User: What is the starting design, and how does it sit on its target, an integron-associated effector binding domain protein from Bacilli?

Target: MSVYTLEEKDAFTVLGFGTELTSNYTDYMGIAKEKADFWAKVTTDGTLEKLKALADDSFVFAVNEAYDNKMMYYVGVLTNETLPDATRVIQFPKGTYVVVKGDAATAEELKDTLTSLAFGQALVEEQNYEYVGGPNAAVEMGTHDGKFFGEMWIPVVEK

Starting binder: MTIEERVKDLEEVSSGLDEPPRSWLMERINKFKDNVDSIEDKNRELYGIKEMATFHIKENDKAHQ

Here is the predicted structure of the unmutated complex.
Amino acid sequence: MSVYTLEEKDAFTVLGFGTELTSNYTDYMGIAKEKADFWAKVTTDGTLEKLKALADDSFVFAVNEAYDNKMMYYVGVLTNETLPDATRVIQFPKGTYVVVKGDAATAEELKDTLTSLAFGQALVEEQNYEYVGGPNAAVEMGTHDGKFFGEMWIPVVEK
Amino acid sequence: MTIEERVKDLEEVSSGLDEPPRSWLMERINKFKDNVDSIEDKNRELYGIKEMATFHIKENDKAHQ
């Protein structure tokens, strides 16, 4: 039983509201706090509801993207529509993706589980493809029997 | 910080980790140093390595608690 699959995806766009992660990369607790604070903001100020109203599906994307020499974090949805106050339309390239699947009791735990499977196992074990940056996403896909489920999508290229 | 300084920082941090992530990250860093890409591509790759390092630093700290 494999922890991950390699999947071909067509290009797609995610409409995102985002924030710069300003903590140093070694400060993983600071990064986690920045992400949690941003989630609290978008959940309570109407941003998430506005995004969901435009979404092509029920998926909610948590996107990491290096852009304009900054490490950015976005909450977004799959759509070709735009909003004047959105931070960015994130371009996910056509190509090969490492995909891991998971579930957890909370959306926050789901993202932690997916990150551990992707960064701790899939990317380390994969022999033919590597992550060379680019937007990656934890995708909350829904709930089943009171648990959140979803996937991590990481664009990869042949070594 | 310059790209060279960021690379040196990543090398120092990575060398302090347990195996397997120590060697795994060093290999990624060495491959980055061999590439001749645009500034945008270099920034993307370097931030990608930093993302992976953030995770492995966290796991390394947990193992040493």

Expert: It is a 65-residue helical minibinder. Its third helix runs past the target's Tyr25, Tyr28, Phe119 and Tyr131. The first helix also meets target Tyr25, while the second reaches target Leu123, Val124 and Glu130. All structures and binding effects here are predictions, not measurements.

User: Each design edits the incumbent, the best binder so far. Is binding worse after Met52Leu and His56Arg?

Expert: No, it is predicted to be about the same, so the incumbent stays. In the third helix, Leu52 keeps methionine's contact with target Phe119 but loses Tyr131. Arg56 hydrogen-bonds to the Phe119 backbone, which histidine only grazes, perhaps compensating.

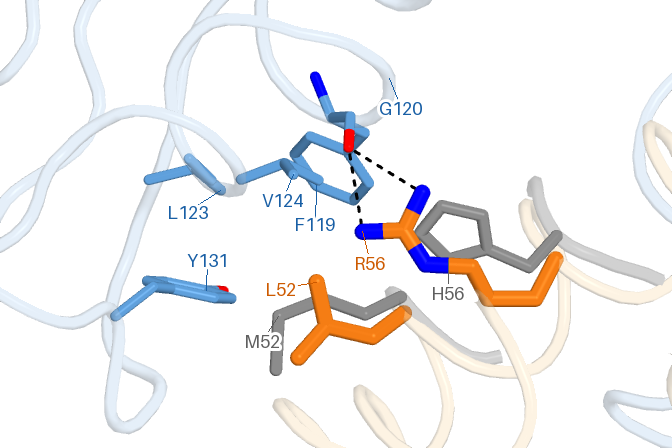
Met52Leu and His56Arg near target Phe119 and Tyr131, with old side chains gray, new ones orange and target residues blue. Each close-up shows one of several predicted models, with close polar atoms joined by dashes; a bond that most other predictions lack is treated as absent in the text.

User: Does Leu10Phe with Met52His make a better binder?

Expert: No, a far poorer one is predicted, with no reliable pose. The incumbent's Leu10 rests on target Tyr25, and Met52 on target Phe119 and Tyr131. Polar histidine may suit that aromatic patch badly, though either edit could be responsible.

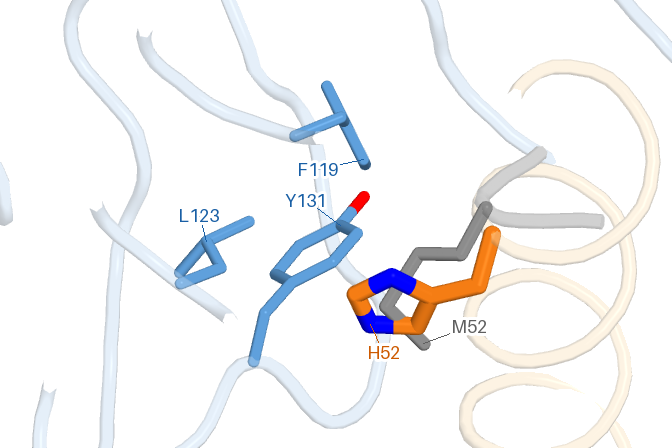
Met52His beside target Phe119, Leu123 and Tyr131.

User: Characterise the effect of Asp9Trp and Glu51Asp.

Expert: Strongly unfavourable: predicted binding suffers and the placement becomes uncertain. Binder Asp9 hydrogen-bonds to target Tyr25, and Glu51 to target Tyr131 and Asn136. Tryptophan removes one carboxylate, while the shorter aspartate may leave the other out of reach.

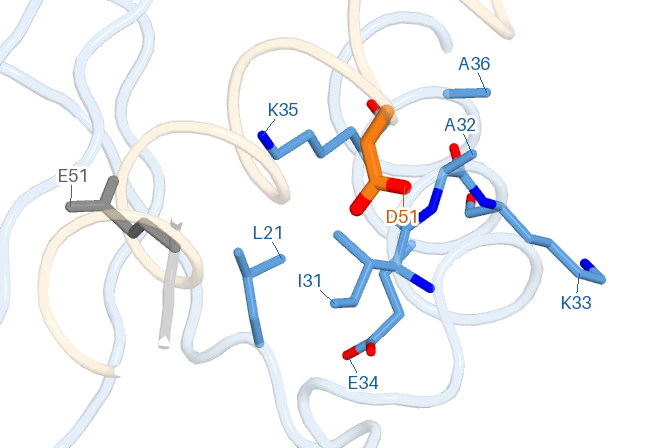
Glu51Asp overlaid on the incumbent's pose, with target Leu21 and Ile31 through Ala36.

User: Are Glu51Asp and Phe55Met tolerated without loss of affinity?

Expert: No, much of the predicted affinity is lost, along with any dependable pose. Besides shortening Glu51, this replaces the binder ring lying against target Thr115, Ser116, Phe119 and Gly120. Flexible methionine may cover that helical surface less well.

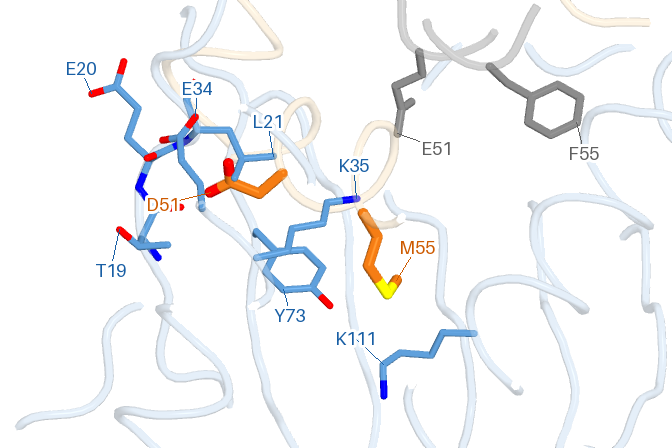
Glu51Asp and Phe55Met overlaid on the incumbent's pose, with target Glu34, Lys35 and Tyr73.

User: Is binding worse after Arg28Gln and Glu51Asp?

Expert: Yes, far worse in the prediction, and no clear pose emerges. Glutamine cannot keep binder Arg28's salt bridge to target Glu130. Still, Glu51Asp now recurs in three large losses, suggesting that glutamate's reach matters.

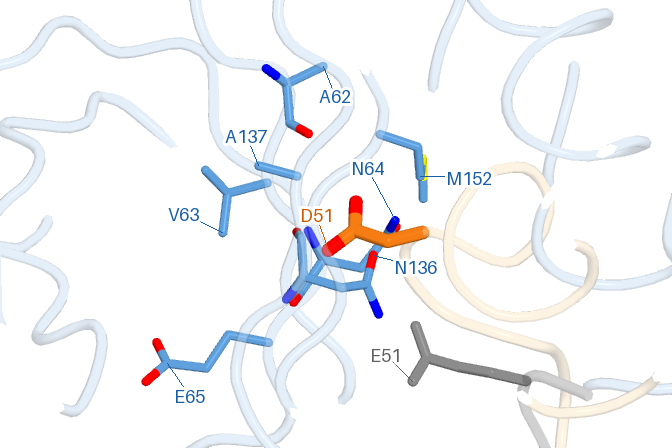
Glu51Asp overlaid on the incumbent's pose, with target Asn64, Glu65 and Asn136.

User: Does Glu45Asp with Asp61Pro beat the incumbent?

Expert: No, they are predicted to be on par, and the incumbent stays. Asp45 still rests on target Val132. Pro61 gives up aspartate's hydrogen bond and packing with target Tyr28, so those contacts near the binder's end seem dispensable.

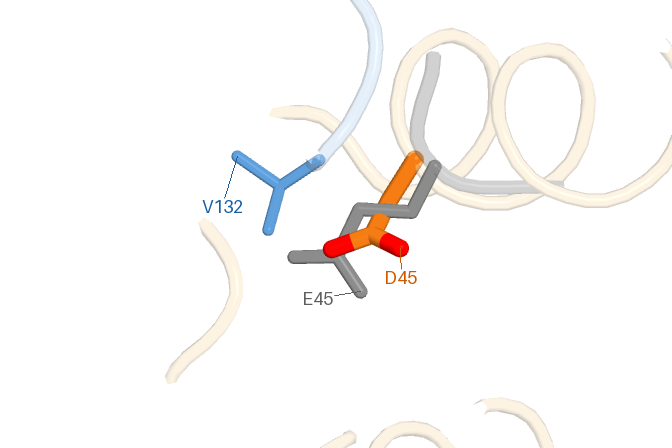
Glu45Asp beside target Val132.

User: What is the effect of Arg28Gly and Phe55Leu?

Expert: Very unfavourable for predicted binding, leaving the pose unresolved. Glycine removes the salt bridge to target Glu130 and may loosen the binder's second helix. Leucine offers less flat surface to target Phe119 and Gly120. Their shares cannot be separated.

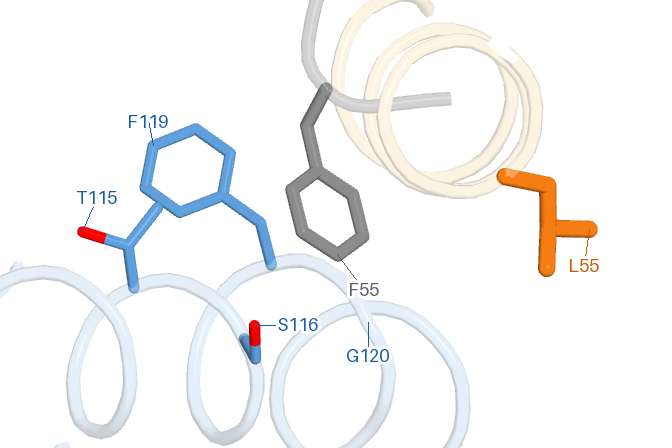
Phe55Leu overlaid on the incumbent's pose, with target Thr115, Ser116, Phe119 and Gly120.

User: Are Ala53Gln and Phe55Tyr tolerated?

Expert: No, predicted affinity falls sharply and the binder finds no convincing placement. Its small Ala53 sits against target Tyr25, where glutamine may not fit. Tyrosine also adds a hydroxyl to the ring facing target Phe119.

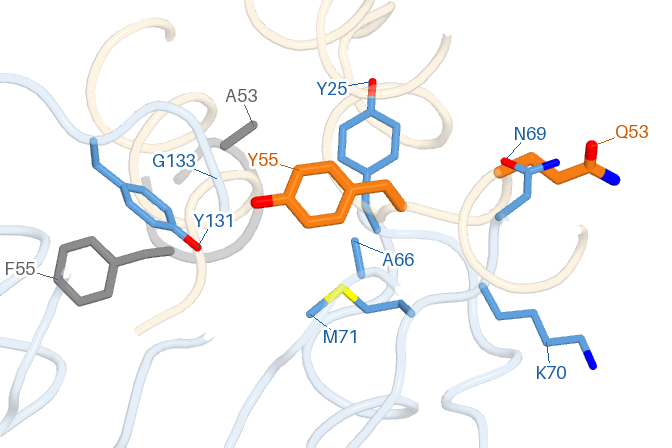
Phe55Tyr and Ala53Gln overlaid on the incumbent's pose, with target Tyr25, Met71 and Tyr131.

User: Is the binder worse after Val13Ile and Lys50Leu?

Expert: No, it is expected to bind about as well, so neither edit is kept. Ile13 retains valine's contact with target Thr26 but loses Tyr25. Leu50 rests on that tyrosine as lysine does, suggesting that a hydrocarbon surface suffices there.

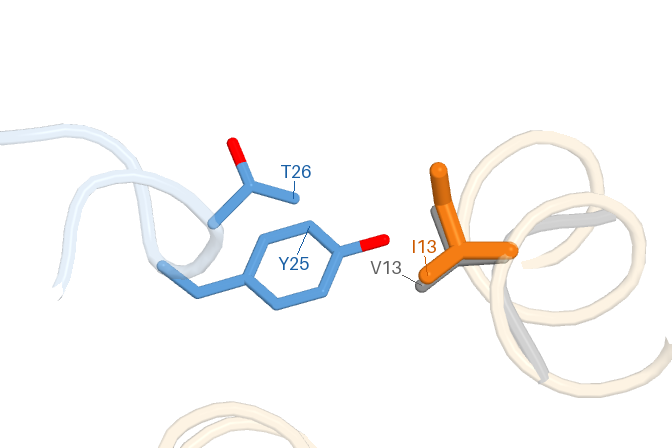
Val13Ile beside target Tyr25 and Thr26.

User: Does Asp9Tyr with Asp61Met give a better binder?

Expert: No, a much poorer one is predicted, without a trustworthy pose. The aspartates hydrogen-bond to target Tyr25 and Tyr28, respectively. Since binder position 61 accepts proline, the bulky ring at position 9 is the likelier culprit.

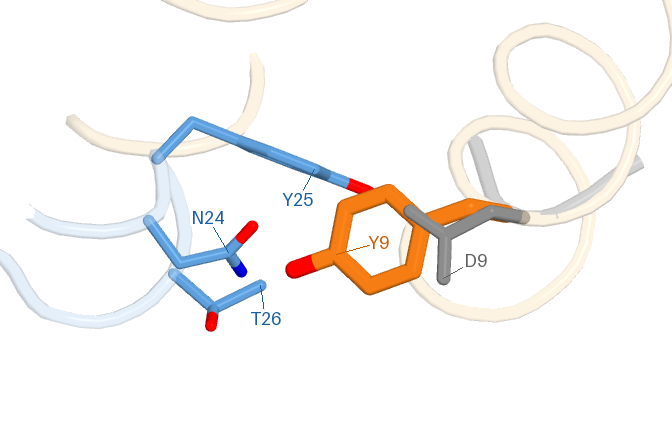
Asp9Tyr overlaid on the incumbent's pose, with target Asn24, Tyr25 and Thr26.

User: Characterise Trp24Phe with Tyr47Asn.

Expert: Strongly favourable: predicted binding improves greatly, and this becomes the incumbent. Phe24 keeps tryptophan's packing on target Leu123 and Val124. Asn47 retains target Ala66 and Met71, but drops tyrosine's contact with Lys70 and hydrogen bonds to Asn69.

Elsewhere, binder Arg28, Asn43 and Met52 gain packing on target Glu130, Asn69 and Leu123, respectively. Smaller side chains may let the helices settle better, although neither edit can be credited alone.

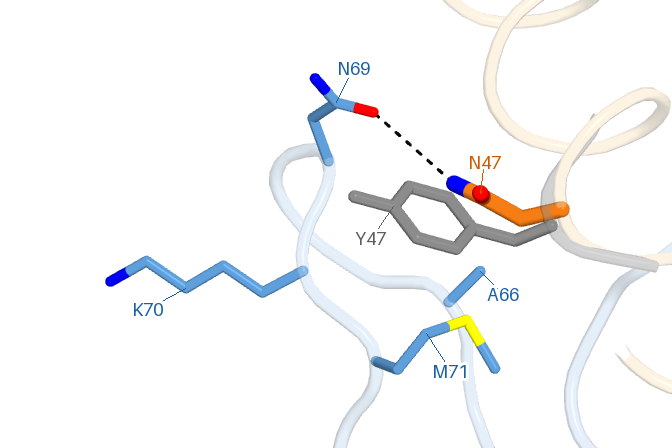
Tyr47Asn beside target Ala66, Asn69, Lys70 and Met71.

User: Does that incumbent tolerate Val13Ala and Ala53Glu?

Expert: No, predicted affinity drops steeply and the pose becomes doubtful. Both positions touch target Tyr25. Alanine offers less packing than Val13, while glutamate puts bulk and charge where Ala53 fits. The earlier loss involving Ala53Gln also hints at limited room.

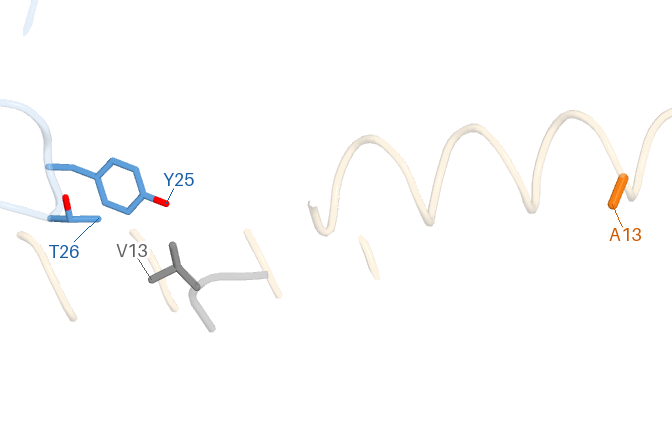
Val13Ala overlaid on the incumbent's pose, with target Tyr25 and Thr26.

User: Is binding worse after Met52Leu and Phe55Val?

Expert: Yes, it is predicted to be worse. Leu52 keeps target Phe119 and Leu123 but loses Tyr131. Val55 reaches only Phe119, giving up Thr115, Ser116 and Gly120. A new salt bridge from binder Lys58 to target Asp112 apparently cannot make up for the lost packing.

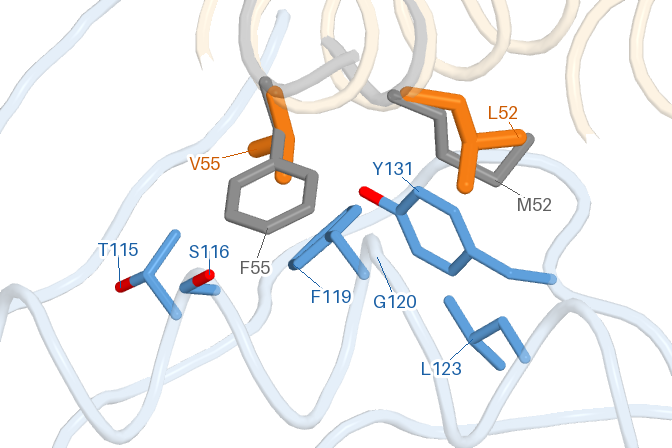
Phe55Val and Met52Leu near target Ser116, Phe119, Leu123 and Tyr131.

User: Does Arg28Met with Phe55Leu improve on the incumbent?

Expert: No, it is modelled as far poorer, with no settled pose. Methionine cannot reproduce binder Arg28's salt bridge to target Glu130 or its hydrogen bond to the Tyr131 backbone. Position 55 also loses its ring again, so the cause stays ambiguous.

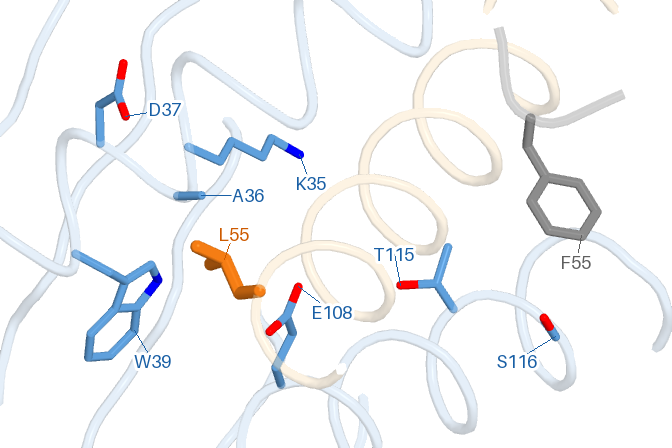
Phe55Leu overlaid on the incumbent's pose, with target Trp39, Thr115 and Ser116.

User: What is the effect of Leu10Tyr and Phe55Tyr?

Expert: Neutral: predicted binding barely changes, and the incumbent stays. Tyr10 takes over leucine's contact with target Tyr25. Tyr55 touches only target Phe119, like Val55, so contacts alone don't explain the better result. Its acceptance here shifts suspicion for the earlier Phe55Tyr loss towards Ala53Gln, though the incumbent differs.

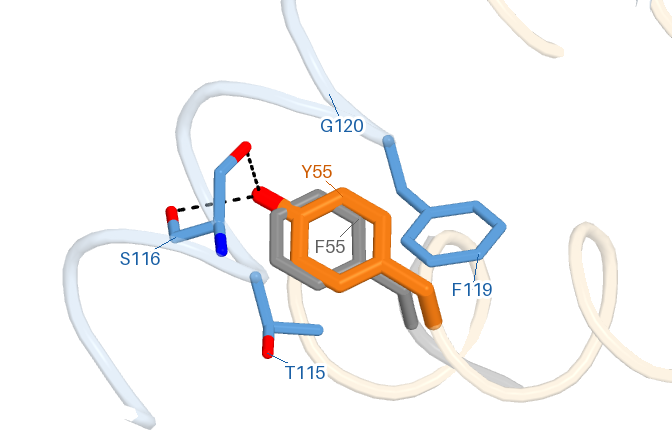
Phe55Tyr beside target Thr115, Ser116, Phe119 and Gly120.

User: Are Glu45Gln and His56Thr tolerated?

Expert: No, the predicted loss of affinity is large. Gln45 only brushes target Val132, where glutamate packs. Thr56 loses the hydrogen bond that this incumbent's histidine makes to the target's Phe119 backbone, perhaps because it is too short. Binder Phe55 also slips off target Gly120.

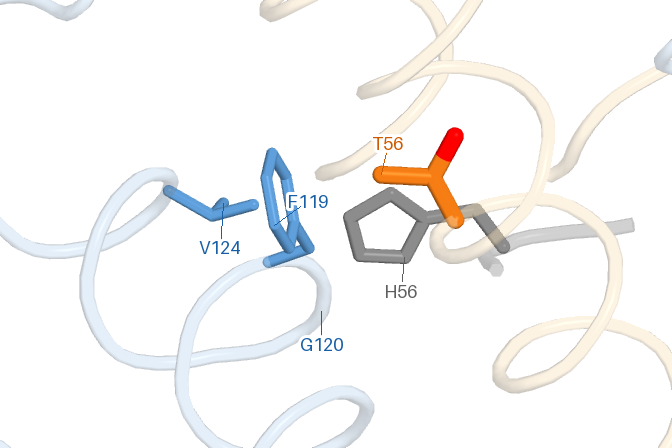
His56Thr beside target Phe119, Gly120 and Val124.

User: Is the binder worse after Glu45Lys and Met52Leu?

Expert: No, it is predicted to bind better and becomes the incumbent, carrying both edits forward. Lys45 packs on target Val132 as glutamate does. Leu52 keeps target Phe119 and Tyr131 but loses Leu123. These contacts don't explain the gain. Lysine's charge might suit this acidic target, but that edit is never tested alone.

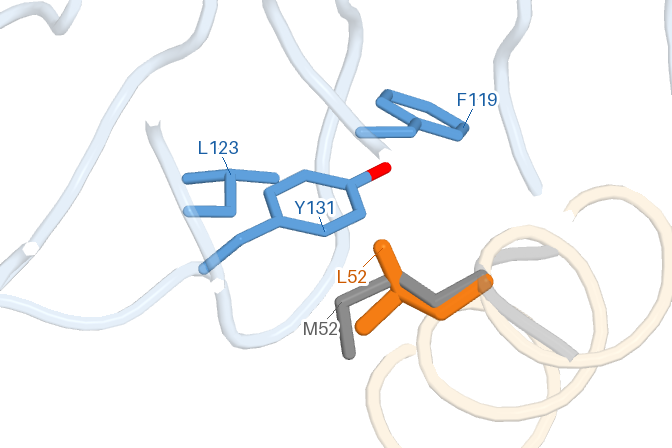
Met52Leu beside target Phe119, Leu123 and Tyr131.

User: Does Gly48Tyr with Thr54Ile make a better binder?

Expert: No, a far poorer one is predicted. Tyr48 packs on target Tyr131, Val132 and Gly133, a loop that glycine hardly touches. Ile54 adds target Ile31 but loses threonine's hydrogen bond to the Tyr25 backbone. Binder Arg6, Lys31 and Arg44 also lose contacts, so the added bulk may disturb the fit.

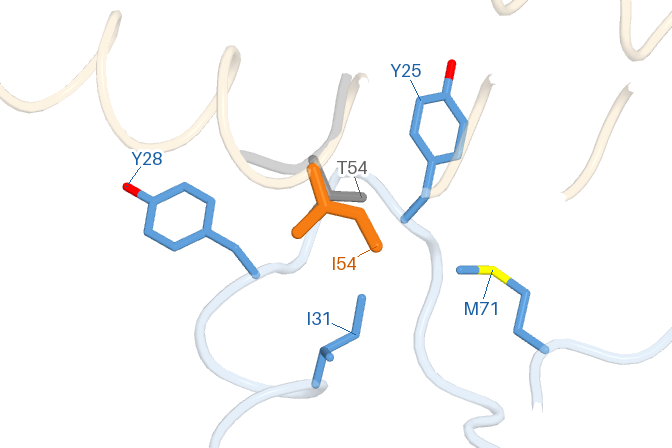
Thr54Ile beside target Tyr25, Tyr28, Ile31 and Met71.

User: Which design is best overall?

Expert: The one carrying Trp24Phe, Glu45Lys, Tyr47Asn and Met52Leu. It is predicted to bind far better than the start, with a confidently modelled interface.

Final binder: MTIEERVKDLEEVSSGLDEPPRSFLMERINKFKDNVDSIEDKNRKLNGIKELATFHIKENDKAHQ

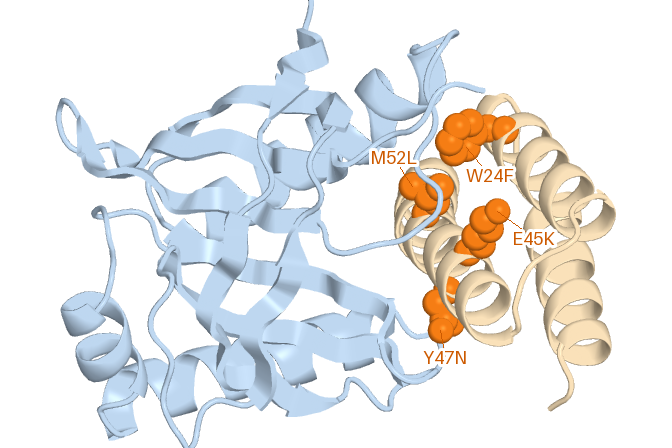
The final complex, with the target pale blue, the binder pale orange and side chains that differ from the start as orange spheres.

User: What does this target want from a binder?

Expert: The predictions favour a close-fitting third helix, though paired edits make each preference an inference. It needs Glu51 reaching target Tyr131 and Asn136, and a hydrophobic residue at 52 and an aromatic ring at 55 against target Phe119. Histidine or arginine at 56 can bond to that residue's backbone. Around target Tyr25, the favoured binder residues are Asp9, valine or isoleucine at 13, small Ala53 and hydrogen-bonding Thr54.

The gains come from Phe24 with Asn47, and Lys45 with Leu52. Binder positions 10, 50 and 61 allow some variation. Arg28 is safest kept, although its replacements always come with another suspect edit.

The predictions argue against shortening Glu51, putting non-aromatic residues at 55, adding bulk at 9 or 53, and combining Gly48Tyr with Thr54Ile. On this surface they favour good fit and well-placed hydrogen bonds over larger side chains.